Mutating a minibinder against a Yersiniaceae ASCH domain

The target, an ASCH domain-containing protein from Yersiniaceae: MLKPLKFNDEMLKAVLDGRKTQTRRPVEGFSVFELVEPGFWRIHGPNPRSIDELDDGDQVIGTTPEGAEIKVIVKEKYLDLHCPYTKGEHSINARDKYGVPIVGLFVRVRVERLQSITLGDICKEIGCGLYDFRPATYGFQVWEELWKSIYGEENWEANPWVWVINFERMEAK

The starting design, a 72-residue minibinder: MEKMKFKNDGEEIVVETIFQFIRFLLSRIKKYSGDPEKKSLYEELLEELASEDGPNNNEKYRKIIEKIEKIS

In silico complex, binder last:
Amino acid sequence: MLKPLKFNDEMLKAVLDGRKTQTRRPVEGFSVFELVEPGFWRIHGPNPRSIDELDDGDQVIGTTPEGAEIKVIVKEKYLDLHCPYTKGEHSINARDKYGVPIVGLFVRVRVERLQSITLGDICKEIGCGLYDFRPATYGFQVWEELWKSIYGEENWEANPWVWVINFERMEAK
Amino acid sequence: MEKMKFKNDGEEIVVETIFQFIRFLLSRIKKYSGDPEKKSLYEELLEELASEDGPNNNEKYRKIIEKIEKIS
């Protein structure tokens, strides 16, 4: 089952307005993404459920009977299979803080370090225009404080890996 | 962003993210509030740093650092 993609009231409004087109969520259940060569990532963590969908010479280190850590090498194009919010699906529901489905999203996923975010991506996260921040450094300050308000200062300072979920709101019928 | 190490005002500075780099430049702008010429130099560098660019701007960051090193 997919992990529900929940939004607080303010962010959900931005999604519904079509202004917010991106959301970042901390990576959980996989402890490290390591780029081993261009286009190939090593994923450390508990048993990845998508391991059977790897191909083309990807290496697989299985779980031992004792539950030893699995290290999985995946092509970049398969990273979205490891995202608990999408598991490779191209569409999912945006949900409110109670988990109630509100609107469908067409989705694409990537992995980044939290603090690698650009001003353009901050605008997609918040649902504002590129030139709404004057000076531009206010955008970075706003993003940092927003993240800290949700996940705490310690999480921010760790500069964790995040799932970057890019989306387009489906039209209501 | 690559980890960047440089000297400024007799200090060794390390920045690992654009957020740390912004914090450094803001601290210098505040430090030189009584020196309009130096303050303006750091303000220009901050604007250059924060501008929207393509992916992987490490060369831009290195060029900004070269300019910082010439200020002090």

The site combined a target loop, including Gln115 and Ile117, with helical residues such as Ala136, Thr137, Phe140, Trp143 and Trp156. The binder met this largely hydrophobic surface with Ile18, Phe19 and Ile22 from its first helix, Leu46 and Ala50 from its second, and Thr17 from a loop.

All structures and outcomes here were computed, and none was measured in an experiment. At each step, a script mutated the template, meaning the best design so far, and the variant was compared with it. Mutations always refer to the binder.

Step 1. R23L/E52D changed the first helix's Arg23, which grazed the target's Glu144, and the loop residue Glu52, which had no steady partner. Predicted binding was far weaker. The variant could not be placed reliably on the target. Losing a positive charge near Glu144 may have mattered, but neither mutation was tested alone.

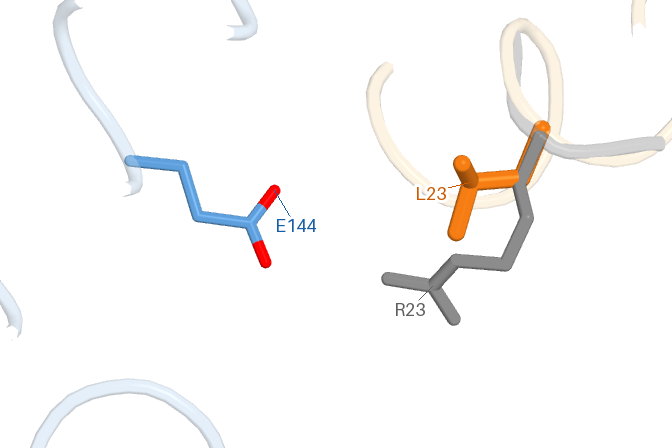
R23L near Glu144, with the variant overlaid on the template's pose, the old side chain in gray, the new one in orange and target residues in blue. Only one of the repeated predictions is pictured each time, with dashes for its possible hydrogen bonds; the description keeps to bonds found in a majority of the models.

Step 2. G54E added an acidic side chain at a binder loop position with no lasting target contact. The modelled interaction was about the same, so the template stayed. Glu54 found no partner either, which probably explains the indifference, although the neighboring Pro55 now rested on the target's Thr118.

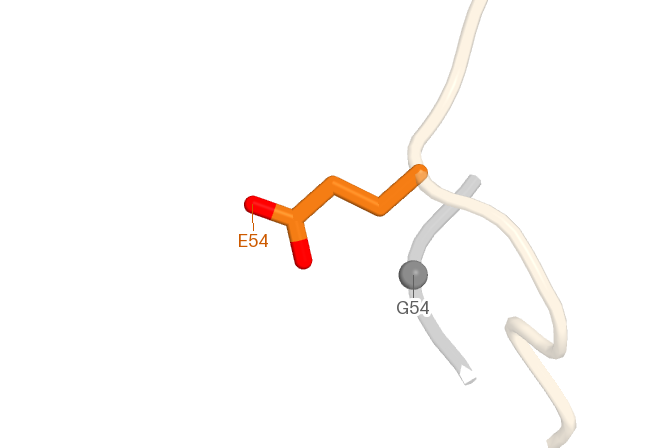
G54E, with no target residue near enough to be drawn.

Step 3. F19V/A50L altered both helices. Phe19 had lain against the target's Gln115, Ile117, Phe140, Trp143 and Trp156, and Ala50 against Ala136 and Thr137. Predicted binding fell sharply, and no trustworthy complex emerged. Valine probably could not fill the space of the aromatic ring, though the larger leucine at 50 may share the blame.

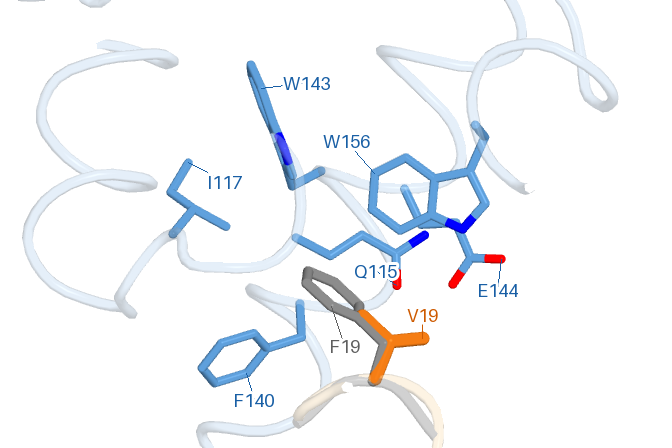
F19V overlaid on the template's pose, among Gln115, Ile117, Phe140, Trp143, Glu144 and Trp156.

Step 4. I22P replaced a first-helix residue that sat on the target's Thr137 and Phe140. The modelled interaction got much weaker, leaving the binder's position uncertain. Proline lacks the backbone NH that a helix needs, so it likely distorted the helix as well as removing a hydrophobic contact.

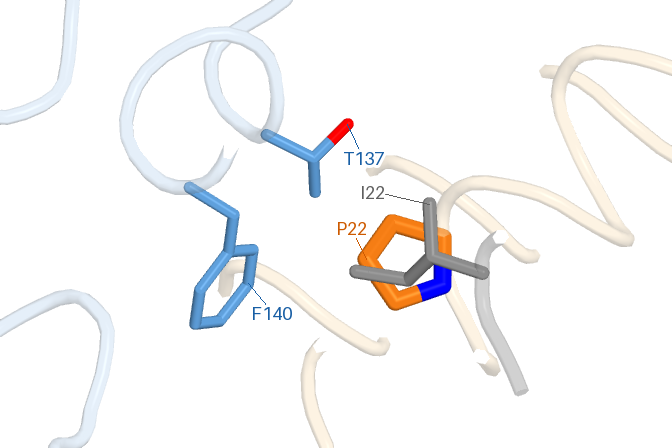
I22P beside the target's Thr137 and Phe140.

Step 5. I18Y put an aromatic ring at the start of the first helix, where isoleucine leaned on the target's Phe140. The result was far weaker predicted binding, without a dependable binding arrangement. Tyrosine was plausibly the wrong size and shape for the space between Phe140 and the target loop.

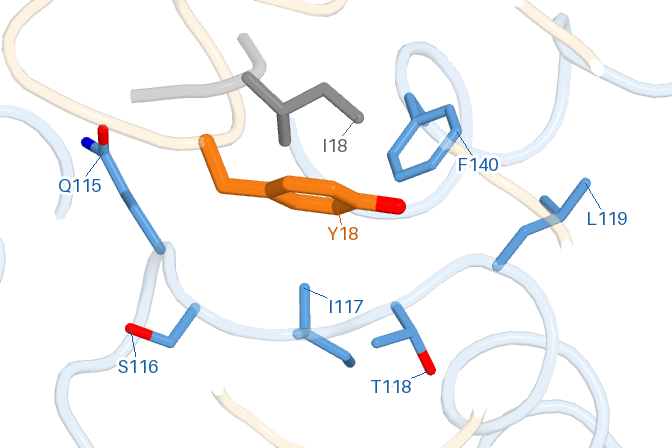
I18Y with Phe140 and the target stretch from Gln115 to Leu119.

Step 6. A50K swapped the methyl group facing the target's Ala136 and Thr137 for a long, charged chain. Predicted binding weakened greatly, and the complex could no longer be modelled with confidence. A close, mostly nonpolar contact probably offered lysine neither room nor compensation for burying its charge.

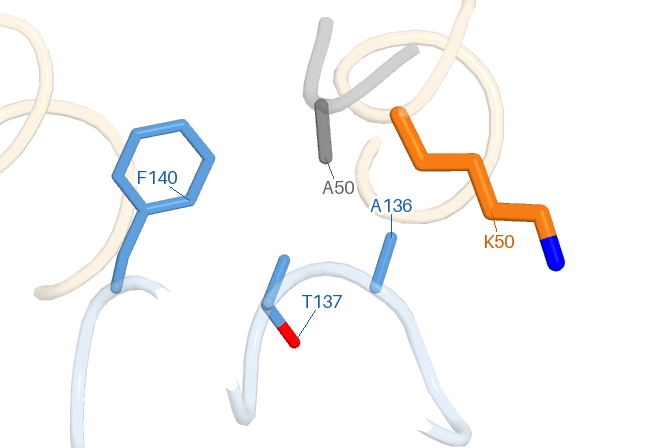
A50K facing Ala136, Thr137 and Phe140 of the target.

Step 7. R23K/A50V revisited Arg23, at the edge of the target's Glu144, and Ala50, against Ala136 and Thr137. The modelled interaction got stronger, and this variant became the template. Lys23 still only brushed Glu144, while Val50 touched Ala136 and reached Phe140. The binder's unchanged Glu52 now hydrogen-bonded to the backbone of Leu119 and lay against Leu119 and Gly120. A little more hydrophobic bulk at 50 may have improved the fit, but the credit belongs to the pair.

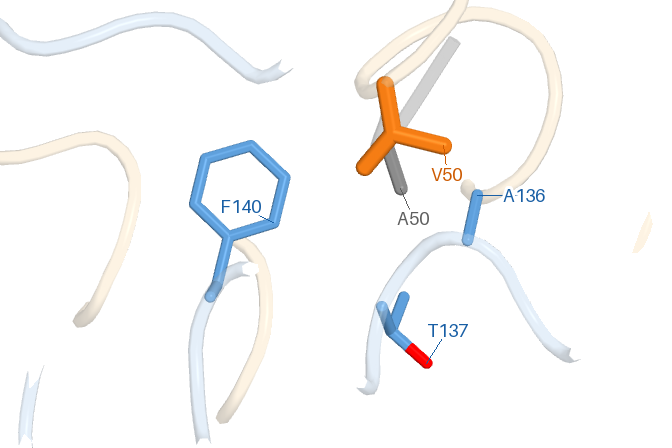
A50V with the target's Ala136, Thr137 and Phe140.

Step 8. T17H/I18Q changed two neighbors: Thr17, which hydrogen-bonded to the target's Gln115, and Ile18, which met Phe140. Predicted binding was much weaker, with no reliable placement of the binder. Histidine may have broken the hydrogen bond, and glutamine may have been too polar for Phe140, but their effects could not be separated.

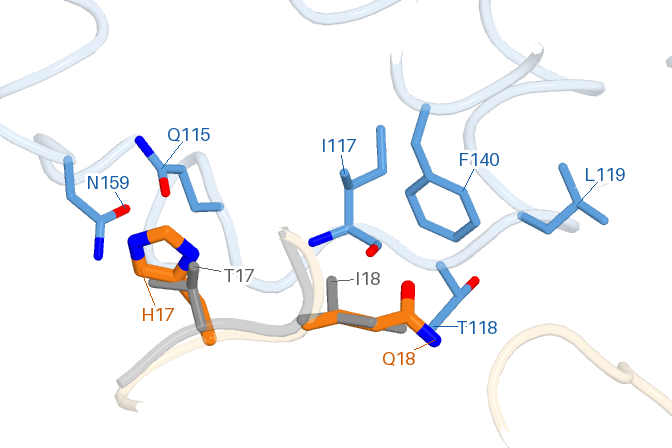
T17H and I18Q overlaid on the template's pose, near Gln115, Ile117, Thr118, Leu119, Phe140 and Asn159.

Step 9. L26Q made a first-helix residue polar where leucine had no consistent contact with the target. Predicted binding was stronger, and the mutation joined R23K/A50V in the template. Gln26 made only glancing contact with the target's Thr137. An amide may suit this rim of the interface better than leucine, though so light a touch does not really explain the gain.

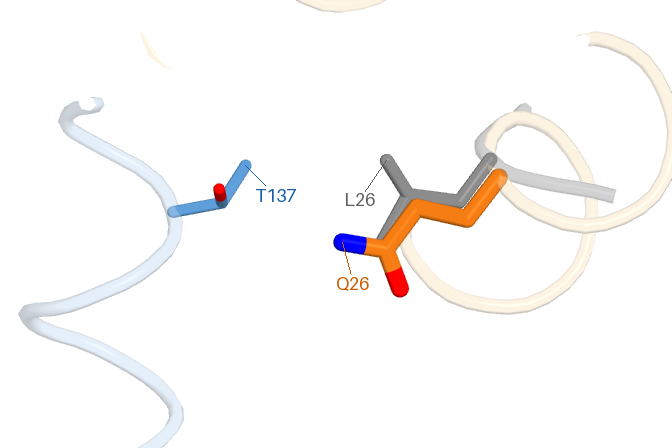
L26Q near the target's Thr137.

Step 10. I22M/E52I replaced Ile22, on the target's Thr137 and Phe140, and Glu52, which in this template hydrogen-bonded to the Leu119 backbone and touched Leu119 and Leu130. The modelled interaction got far weaker. Met22 kept only Phe140, and Ile52, whose side chain cannot hydrogen-bond, merely skimmed Thr118. The binder's Asn56 lost its contact with Thr118, while its Asp53 bonded to that residue but came close to the like-charged Asp121. This bond and another, from the binder's Met1 backbone to Ser116, apparently could not offset the losses.

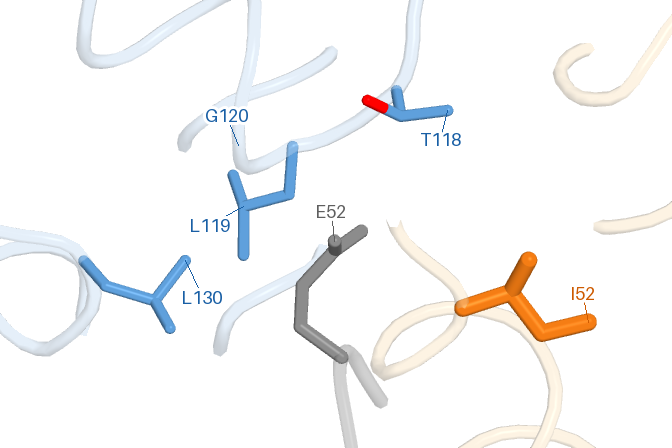
E52I with the target's Thr118, Leu119, Gly120 and Leu130.

Step 11. L46Y enlarged a second-helix residue that rested on the target's Thr137. Predicted binding dropped steeply. Yet Tyr46 kept that contact and added a hydrogen bond to Thr137, so the contacts do not account for the result. The ring may have been awkward to accommodate, and an extra hydrogen bond was clearly no guarantee of a better prediction.

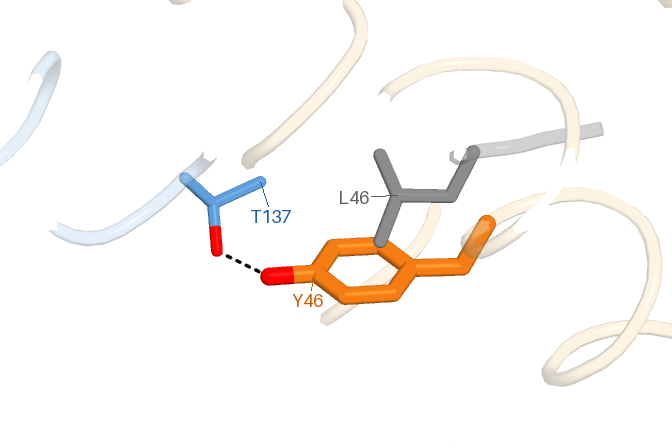
L46Y next to the target's Thr137.

Step 12. S51Q/G54E changed two binder loop residues, neither in steady contact with the target. The modelled interaction became much weaker. The new side chains found no partners, and the binder's Asn56 came away from Thr118, suggesting that the loop had shifted. G54E alone had been neutral, which casts suspicion on S51Q, but that was on an earlier template.

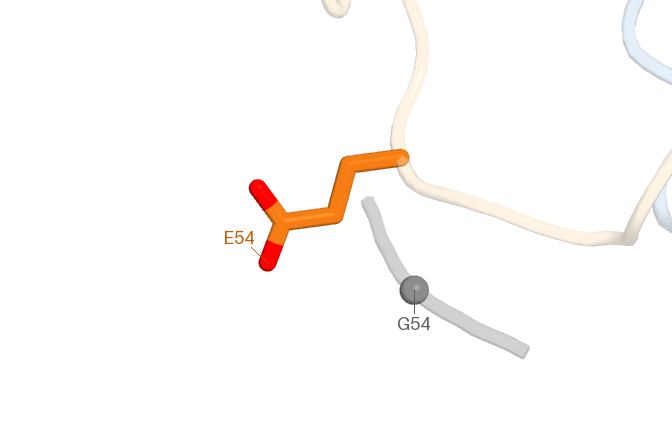
G54E, with the old binder overlaid on the new pose and no target residue within drawing range.

Step 13. D53S/G54E paired the same glycine mutation with a change at Asp53, which lightly touched the target's Tyr131. Predicted binding was weaker. Ser53 grazed Thr118 and Glu54 remained unengaged. The binder's Glu52 lost its hydrogen bond and packing with Leu119, and Ile22 lost Thr137. These mutations probably acted indirectly, by unsettling the loop that positioned Glu52.

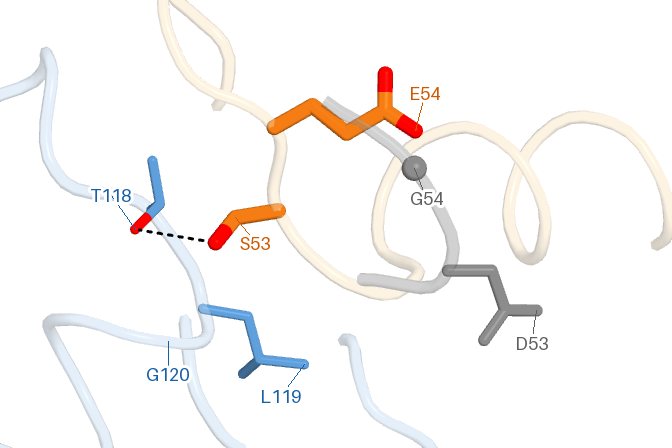
D53S and G54E near Thr118, Leu119 and Gly120, with the old binder overlaid on the new pose.

Step 14. F19Q/E52S replaced Phe19, then nestled among the target's Gln115, Ile117, Phe140 and Trp156, and Glu52, the partner of Leu119 and Leu130. Far weaker predicted binding followed, and no credible complex was found. Glutamine is a poor match for a hydrophobic pocket, and serine was likely too short to reach the Leu119 backbone. Either could have been responsible.

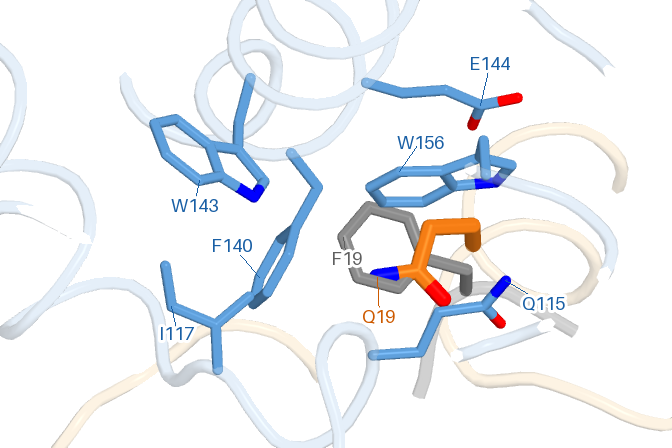
F19Q among the target's Gln115, Ile117, Phe140, Trp143, Glu144 and Trp156.

Step 15. I18L exchanged the isoleucine on the target's Phe140 for its isomer. The modelled interaction got weaker, though less so than in the other changes at this position. Leu18 still met Phe140 and also touched Thr118. Since size and hydrophobicity were preserved, isoleucine's branching close to the backbone probably gave the better fit.

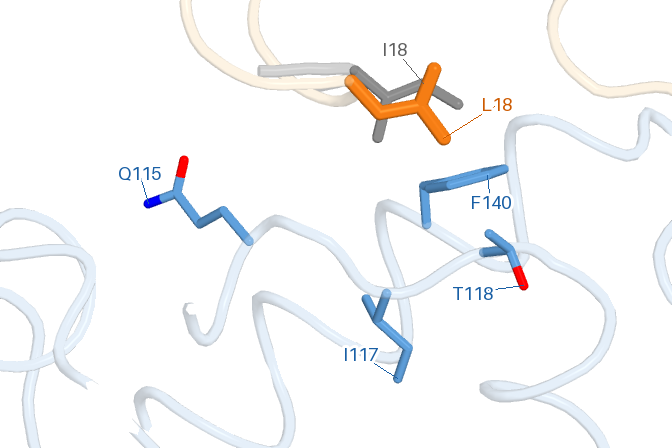
I18L with the target's Gln115, Ile117, Thr118 and Phe140.

Step 16. I18Q/V50Y changed Ile18, on the target's Phe140, and Val50, which in this template covered Ala136, Thr137 and Phe140. Predicted binding was greatly weakened, and the binder had no well-defined position. Polarity at 18 and crowding at 50 were both plausible causes, consistent with earlier steps but not distinguishable here.

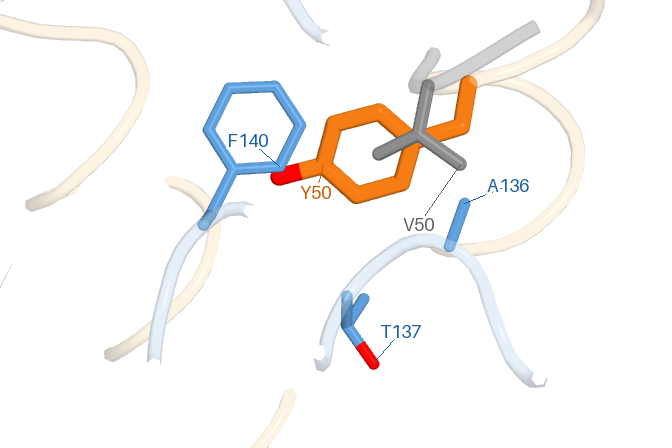
V50Y facing the target's Ala136, Thr137 and Phe140.

Step 17. F19L put an aliphatic side chain in place of the ring that contacted the target's Gln115, Ile117, Phe140 and Trp156. The modelled interaction got much weaker, and the binder could not be positioned with any certainty. This single mutation suggested that hydrophobicity alone was insufficient, and that the pocket needed phenylalanine's size and flat aromatic face.

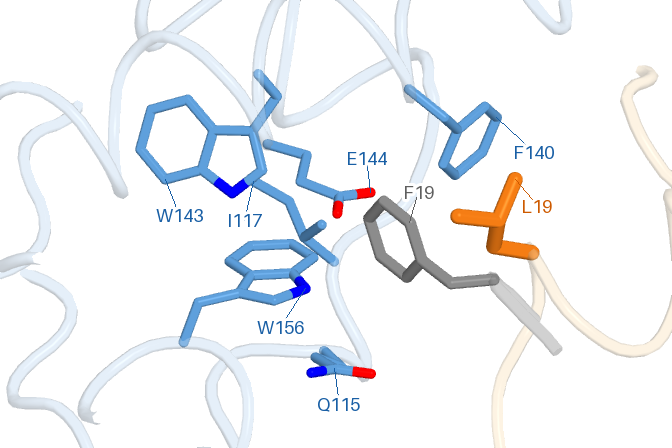
F19L surrounded by the target's Gln115, Ile117, Phe140, Trp143, Glu144 and Trp156.

The best design overall came from step 9 and carried R23K/L26Q/A50V. Its predicted binding was far stronger than that of the starting design, and its interface was modelled with confidence.

The final sequence: MEKMKFKNDGEEIVVETIFQFIKFLQSRIKKYSGDPEKKSLYEELLEELVSEDGPNNNEKYRKIIEKIEKIS

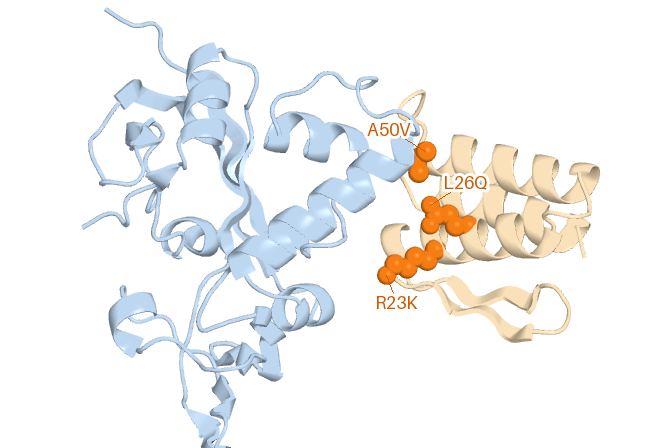
The whole final complex, with the target in pale blue, the binder in pale orange and the side chains that differ from the start as orange spheres.

For this target, the predictions favor a closely fitted hydrophobic core around its Phe140. On the binder, that means phenylalanine at 19, reaching toward Ile117 and Trp156, with isoleucines at 18 and 22. Across from the target's Ala136 and Thr137, they favor leucine at 46 and a compact nonpolar residue at 50, where valine did best in company with Lys23.

At the rim, the preferred design has polar side chains: Thr17 bonding to the target's Gln115, Glu52 bonding to the Leu119 backbone, Asn56 against Thr118, and glutamine at 26. Of these, only position 26 was tested alone. The predictions argue against shrinking Phe19, putting proline in the first helix, placing tyrosine at 18 or 46, or introducing a long, charged side chain at 50. They also counsel care in the binder loop from 51 to 54, where mutating residues with little target contact could still cost their neighbors' contacts.